# Mutating a nanobody against a DUF2249 protein

The target, a DUF2249 domain-containing protein from Oxalobacteraceae: MSAATAAAAFLDVSGLLPPEPMERILEALATLPPDMALQVLIDREPFPLYRVLERHAYRHRLTPRDDGRFDLAIQKRSCNEH

The starting nanobody: EVQLVESGGGVVQPGGSLRLSCAASGFTLSDYEMSWVRQAPGKGPEWVSRIDSGGTLIYYADSVKGRFTISRDNSKNTLYLQMNSLRPEDTALYYCARWDPRTNVFISSSQGTLVTVSS

Predicted starting complex, target first:
């Protein structure tokens, strides 16, 4: 596969009640190819998720939006291959 | 191989119009819910519009209602976004994405098409 293509996945979990946002994120990560970044829209900062992400070698970036929601970008760390 | 290829972006003055195209290959477009997602510089994704597999349920973000129209041409396996009355805040990289029922996310190619609205 060429290094020029990195597909992205988009997940909107805003409006969902806990624990569904975390469940949806974890399901997507478990089923998506490891080179695919996941872009998430979420209502609240998902503190419990961060430990799980670190355990599985994902990095993340959380960016607050002007409307009080958050953008969460998740991708696998590149040095964690094999 | 499932692919989505966006085109039709460019630079346009405020008040102008553009039509984005998304050519699908490797699947039948009308079998899937499809969406247009945009990402402005330094911001996260915004779901601009969605169209279900039947073509009867259509959603628009409040920021684009009345100005943008999603459509598709099943004979060309192509999704469209007609953008009218463009504003500087519409400046973004625009992606088309397919709903994937196995993972419950919208999936797009990595390229997108850039729309820049400036005077």
């Amino acid at each position: 596969m060429s290094a020029a293509t990195a597909a992205a996945a988009f997940l909107d979990v805003s409006g969902l009640l806990p624990p569904e946002p975390m469940e949806r994120i974890l399901e997507a990560l478990a089923t998506l190819p490891p080179d695919m970044a996941l872009q998430v829209l979420i209502d609240r900062e998902p503190f419990p998720l961060y430990r799980v992400l670190e355990r599985h070698a994902y990095r993340h970036r959380l960016t607050p939006r002007d409307d009080g929601r958050f953008d969460l970008a998740i991708q696998k760390r590149s040095c964690n291959e094999h | 191989e499932v692919q989505l290829v966006e085109s039709g972006g460019g630079v346009v003055q405020p008040g102008g119009s553009l039509r984005l195209s998304c050519a699908a290959s490797g699947f039948t477009l009308s079998d899937y819910e499809m969406s247009w997602v945009r990402q402005a510089p330094g911001k996260g994704p915004e779901w601009v519009s969605r169209i279900d597999s039947g073509g009867t349920l259509i959603y628009y973000a409040d920021s684009v209602k009345g100005r943008f129209t999603i459509s598709r041409d099943n004979s060309k396996n192509t999704l469209y976004l007609q953008m009218n009355s463009l504003r500087p805040e519409d400046t973004a990289l625009y992606y088309c994405a397919r709903w994937d029922p196995r993972t419950n996310v919208f999936i797009s190619s990595s390229q997108g098409t850039l729309v820049t609205v400036s005077s």

The target site includes a strand running from A7 to D12, a helix bearing R24, E27, A28 and T31, and loop residues such as L32 and M36. Numbering is sequential along each chain and follows no antibody scheme.

All structures and binding effects here are computed, with no experimental measurements behind them. Each round mutates the reference, the best design so far, and is judged against it.

## Round 1

What does R102→Y + F106→P do to the nanobody's CDR3 loop?

Prediction: The pair is expected to hurt binding. Neither design has a reliable pose, so contacts cannot explain this. Proline removes a backbone NH, but its effect cannot be separated from the tyrosine's here.

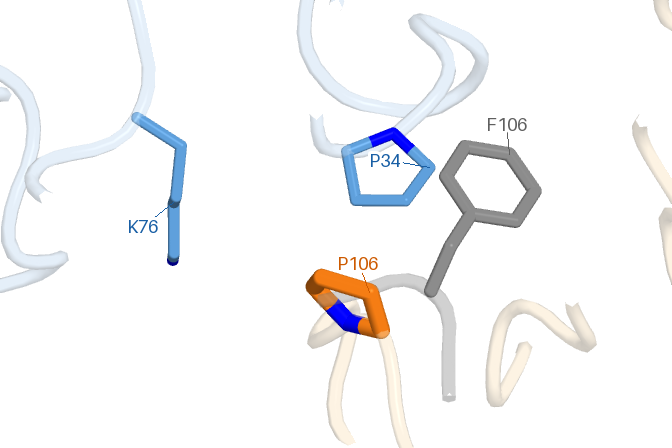
F106→P with the old binder laid onto the new pose, showing the old side chain in gray, the new in orange, and target P34 and K76 in blue. Here and below, any dashes link polar atoms that lie close in one sampled model; the discussion ignores those that don't recur across predictions.

## Round 2

Does V105→T change anything?

Prediction: It is computed to be neutral, and valine stays. Threonine keeps the branched shape while trading a methyl for a hydroxyl. The binder's placement remains uncertain.

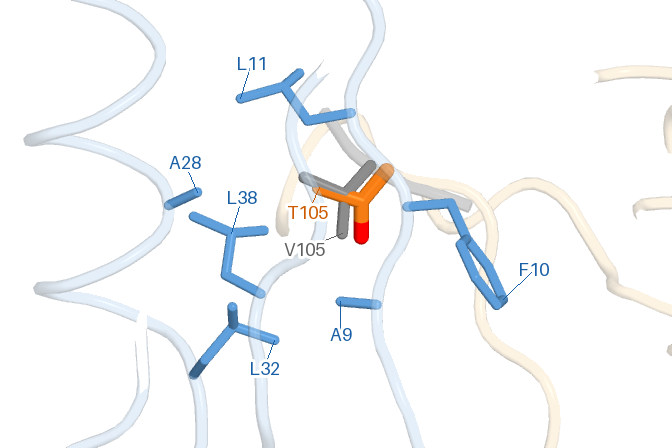
V105→T among target A9, F10, L11, A28, L32 and L38.

## Round 3

How does S108→K fare?

Prediction: It is predicted to destabilize the complex. A long, positive side chain replaces a small polar one at the end of CDR3, but there is no dependable pose to show why that matters.

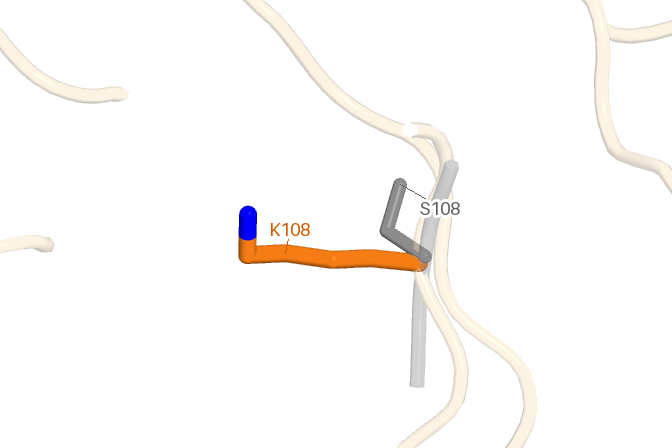
S108→K with the old binder laid onto the new pose and no target residue near enough to draw.

## Round 4

What follows from T103→A?

Prediction: This mutation is predicted to stabilize the complex and enters the reference. The binder now has a well-defined pose, with A103 resting against target T31 and L32. A small nonpolar side chain may fit this spot more easily than branched, polar threonine.

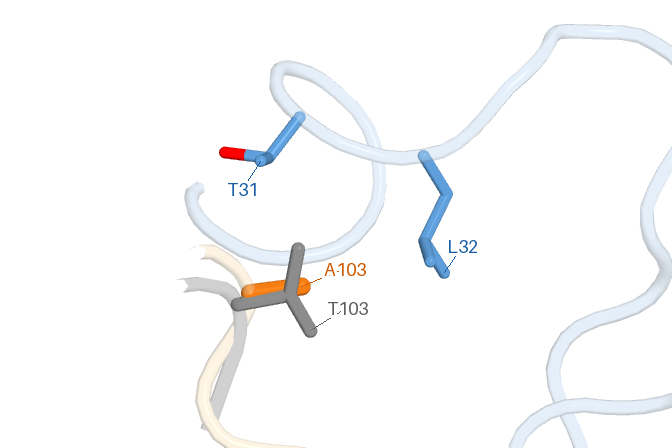
T103→A beside target T31 and L32.

## Round 5

What is the effect of V105→Y?

Prediction: It is computed to be strongly unfavorable. Valine sits against target A9 and L11, whereas the tyrosine variant cannot be placed reliably. The ring is probably too large for this hydrophobic patch.

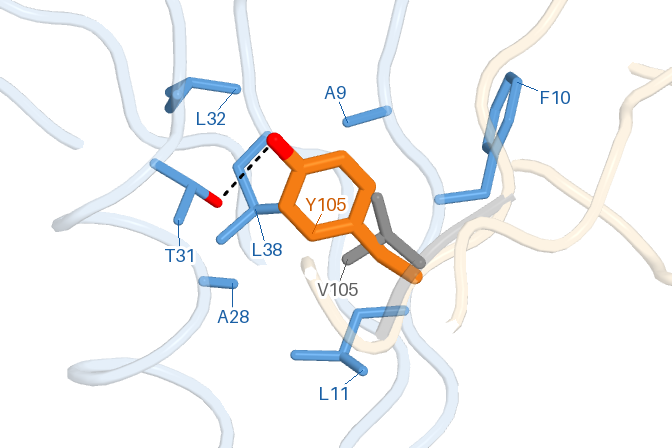
V105→Y among target residues including A9, L11, A28 and L32.

## Round 6

How does R102→Y + S108→L compare?

Prediction: The pair is expected to make little difference and is not kept. Arginine only grazes target T31, and tyrosine only grazes E27 and T31. Leucine preserves serine's backbone hydrogen bond with target A8 and its contact with F10. Binder V105 gains target L32 while binder W47 loses target F10 and D12, changes that may offset each other.

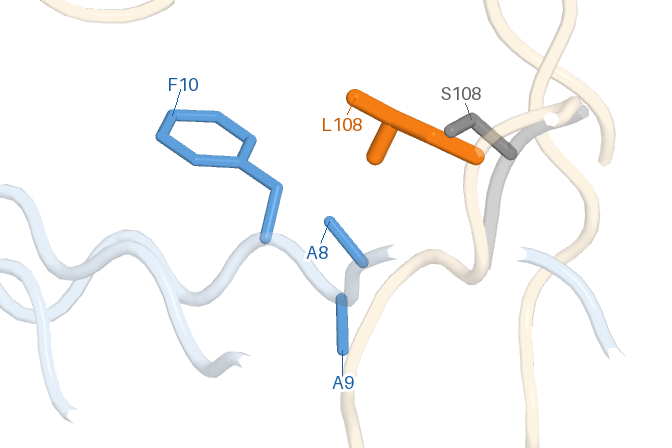
S108→L beside target A8, A9 and F10.

## Round 7

What happens with F106→Q?

Prediction: It is predicted to destabilize the complex greatly. F106 pairs its backbone with that of target F10, and with glutamine the pose becomes uncertain. Glutamine could make the same bond, so the aromatic ring may help hold the loop in position.

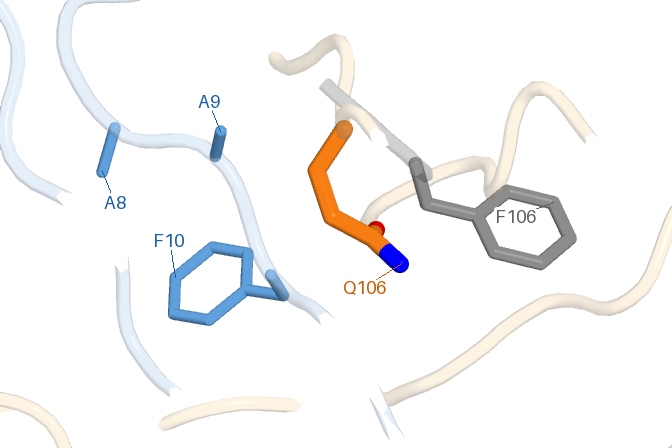
F106→Q alongside target A8, A9 and F10.

## Round 8

Does R102→K matter?

Prediction: The computed effect is neutral, so arginine remains. Lysine keeps the positive charge and lies more fully against target T31, while binder W47 picks up target L41. These added contacts bring no clear predicted benefit.

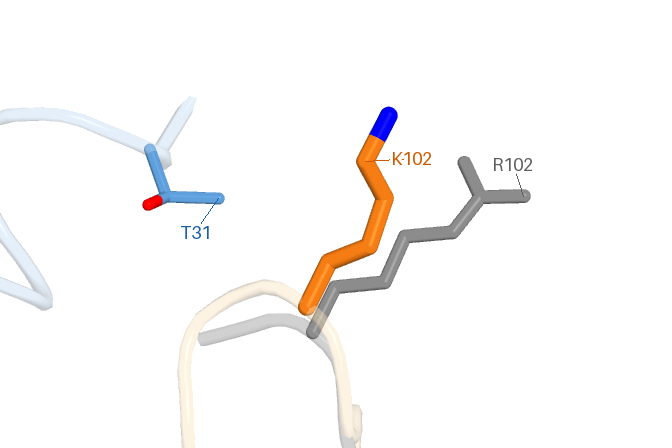
R102→K next to target T31.

## Round 9

What does R102→Y + V105→G do?

Prediction: Together they are expected to hurt badly, and the pose is no longer trustworthy. Glycine removes the side chain that met target A9 and L11 and makes the backbone more flexible. It is the likelier cause, since Y102 was tolerated in round 6, though neither mutation is tested alone.

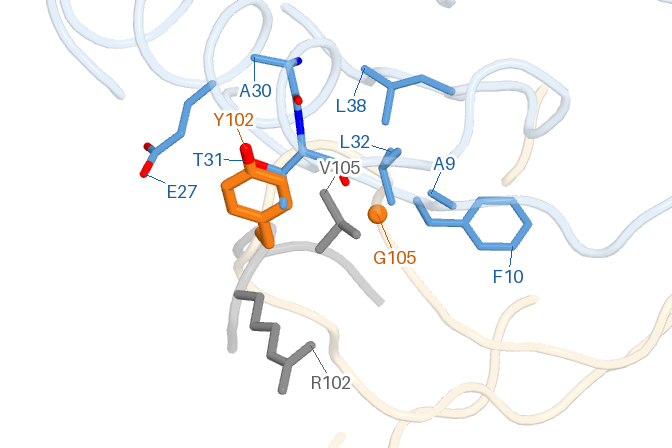
R102→Y + V105→G laid onto the earlier design's pose, near target residues including A9, E27, T31 and L32.

## Round 10

How does S108→R turn out?

Prediction: It is computed to be unfavorable. The backbone bond with target A8 survives, but the residue now leans on A8 instead of F10, and binder W47 loses target D12. Together with round 3, this suggests that long, positive side chains suit position 108 poorly.

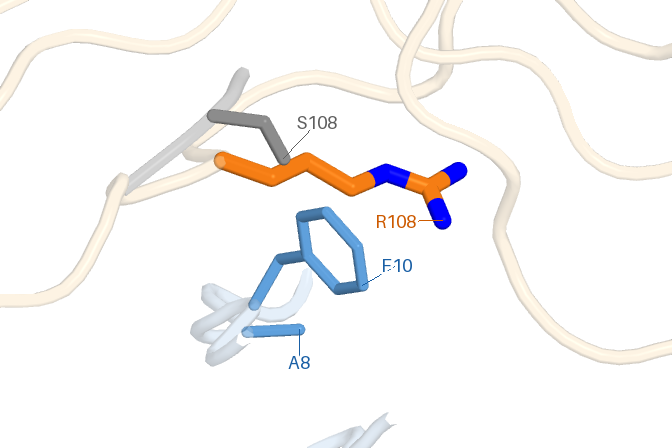
S108→R near target A8 and F10.

## Round 11

What comes of N104→R + I107→A?

Prediction: The pair is expected to help, and both mutations are carried forward. Asparagine only brushed target L11 and E27. Arginine forms a salt bridge with target E27, lies along target R24 and hydrogen-bonds to it through the binder's backbone, which plausibly outweighs having two positive charges close together.

Alanine gives up isoleucine's packing against target A9 and M36, and just skims A8 and A9. Elsewhere, binder W47, Y95 and V105 gain target L41, F10 and L32, respectively. This round alone cannot divide the credit.

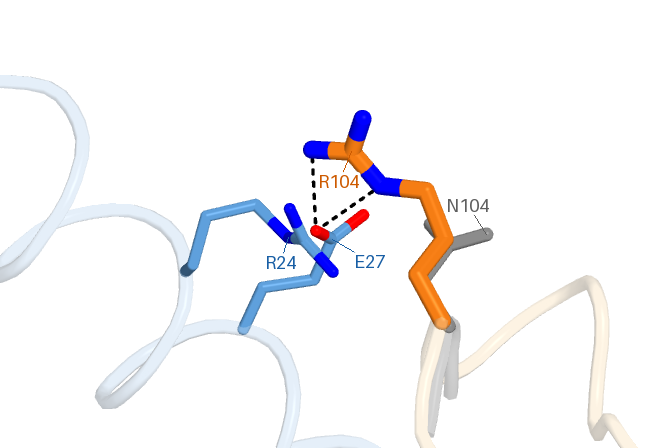
N104→R with target R24 and E27.

## Round 12

What about R104→Q + V105→L?

Prediction: The combination is computed to be highly unfavorable. Glutamine still touches and hydrogen-bonds to target R24, but has no charge to pair with E27. Leucine keeps target A9 and L11 but loses L32, and binder A103 comes away from target T31 and L32. Either mutation could be loosening the hold on the helix.

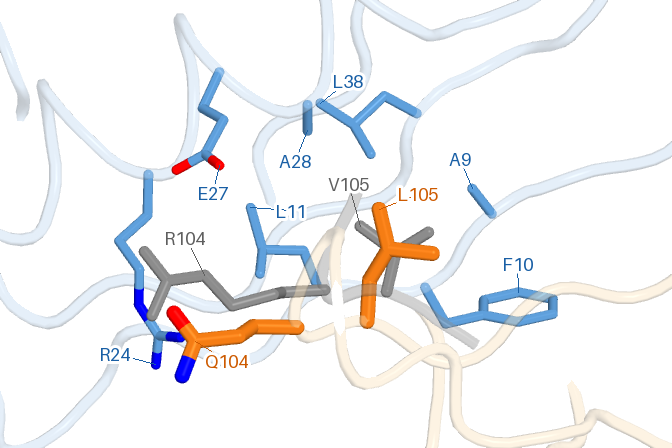
R104→Q + V105→L near target residues including A9, L11, R24 and E27.

## Round 13

What does R104→N do by itself?

Prediction: The reversion is predicted to destabilize the complex sharply. The salt bridge to target E27 and the hydrogen bond to R24 give way to glancing contacts with those residues and L11. Because A107 stays, this isolates position 104 and points to arginine as the source of the gain in round 11.

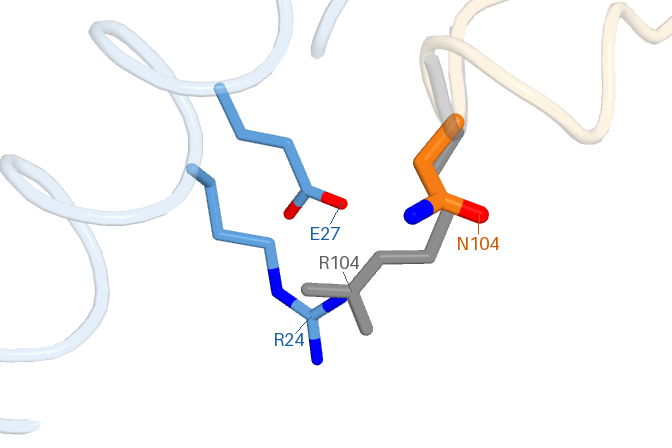
R104→N beside target R24 and E27.

## Round 14

Does S108→T shift the balance?

Prediction: Stability is predicted to stay about the same, and serine is retained. Threonine keeps the backbone bond with target A8 and adds packing against A8 and F10, without evident reward.

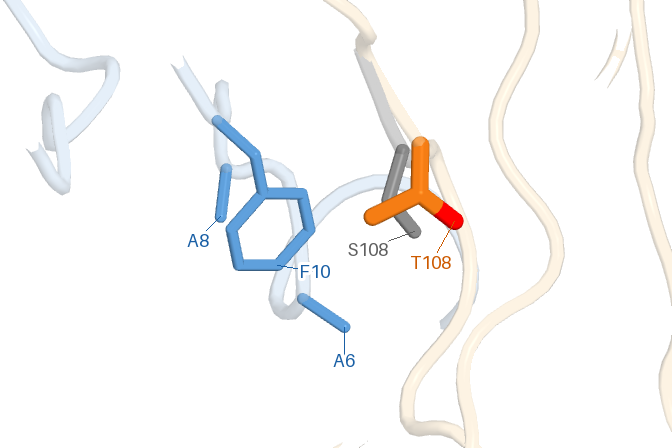
S108→T near target A6, A8 and F10.

## Round 15

What is the result of F106→W?

Prediction: It is computed to be strongly favorable and joins the reference. Tryptophan keeps the backbone pairing with target F10 and also packs against that residue, which phenylalanine did not. The larger ring system probably buries more nonpolar surface and supports the paired strands.

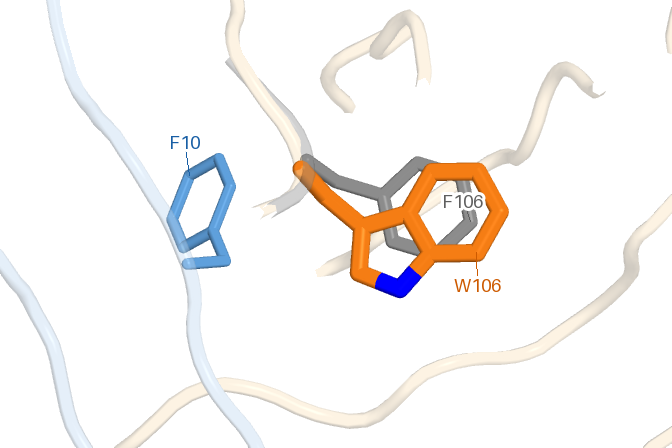
F106→W next to target F10.

## Round 16

How does A107→D fare?

Prediction: It is expected to hurt severely. Alanine lightly touches target A8 and A9, while aspartate leaves the binder without a credible pose. A charge beside these nonpolar residues may be costly to strip of water, and aspartate is also a poor strand former.

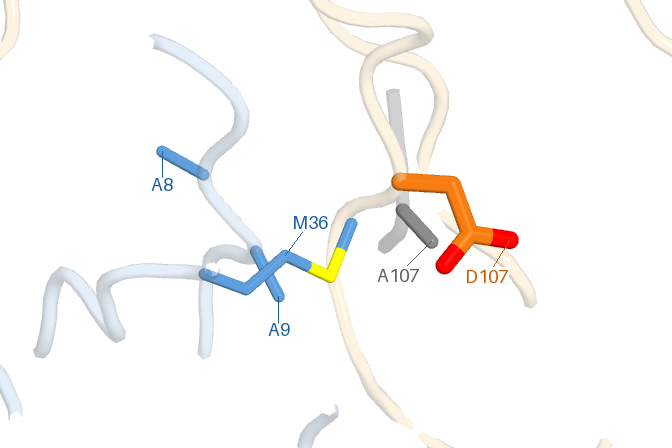
A107→D near target A8, A9 and M36.

## Round 17

What follows from A103→P + A107→S?

Prediction: The pair is predicted to destabilize the complex. Proline keeps target T31 and L32 and adds E27 and A28, but binder V105 loses target L32. Serine retains only a faint contact with target A8. Proline may distort the loop, or serine may be too polar for its surroundings, and the round cannot distinguish the two.

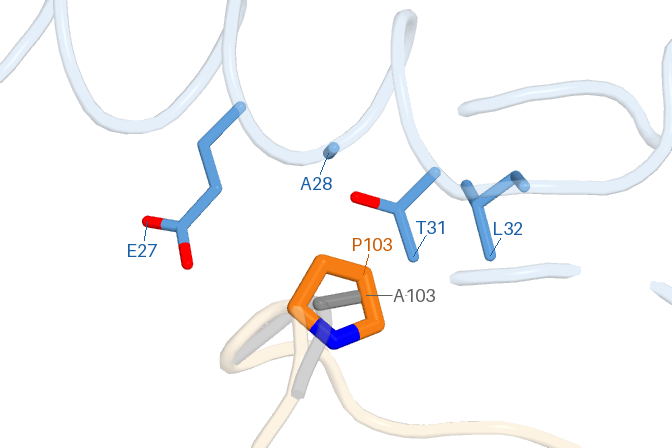
A103→P with target E27, A28, T31 and L32.

## Round 18

What does S108→T do with W106 in place?

Prediction: Here it is computed to be unfavorable, and serine stays. Threonine keeps the backbone pairing with target A8 and adds a side-chain hydrogen bond to that backbone. However, binder G44 loses its hydrogen bond to target D71, and binder W47 loses target F10 and L11. The mutation that was neutral in round 14 may now shift the framework away from the target.

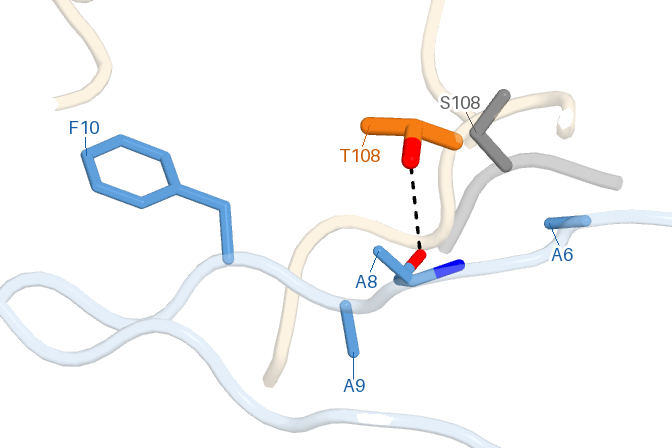
S108→T alongside target A6, A8, A9 and F10.

## What this target wants from a binder

The best design carries T103→A + N104→R + F106→W + I107→A and is predicted to form a far more stable complex than the starting nanobody.

Its sequence: EVQLVESGGGVVQPGGSLRLSCAASGFTLSDYEMSWVRQAPGKGPEWVSRIDSGGTLIYYADSVKGRFTISRDNSKNTLYLQMNSLRPEDTALYYCARWDPRARVWASSSQGTLVTVSS

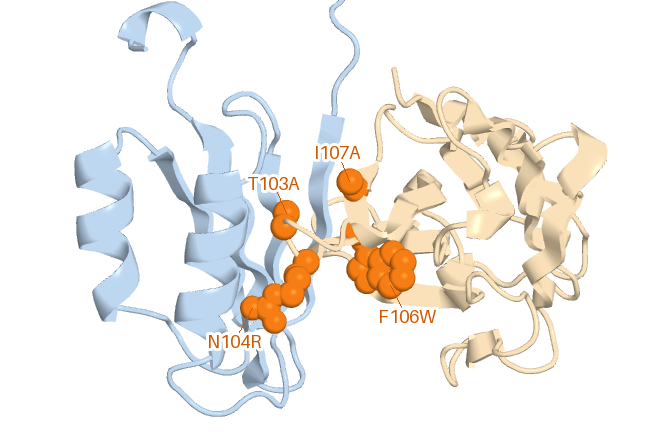
The whole final complex, with the target in pale blue, the binder in pale orange and the side chains that differ from the start as orange spheres.

The predictions favor a CDR3 that pairs with the target strand while reaching across to the helix. In the confidently modelled final interface, binder W106 and S108 make backbone hydrogen bonds with target F10 and A8. Framework residues V37, P45, W47 and Y95 gather around target F10, while binder G44 and P45 hydrogen-bond to target D71 and R65.

Among the side chains tried, the predictions favor small alanine at 103 against target T31 and L32, arginine at 104 for target E27, compact valine at 105 against target A9, L11 and L32, and tryptophan at 106 on target F10. Serine suffices at 108. Alanine at 107 is carried along with no demonstrated benefit of its own, and position 102 appears tolerant.

They argue against neutral amides at 104, tyrosine or probably glycine at 105, loss of the aromatic ring at 106, aspartate at 107, and long, positive side chains at 108. Extra local contacts are not necessarily expected to help, especially when packing is lost elsewhere.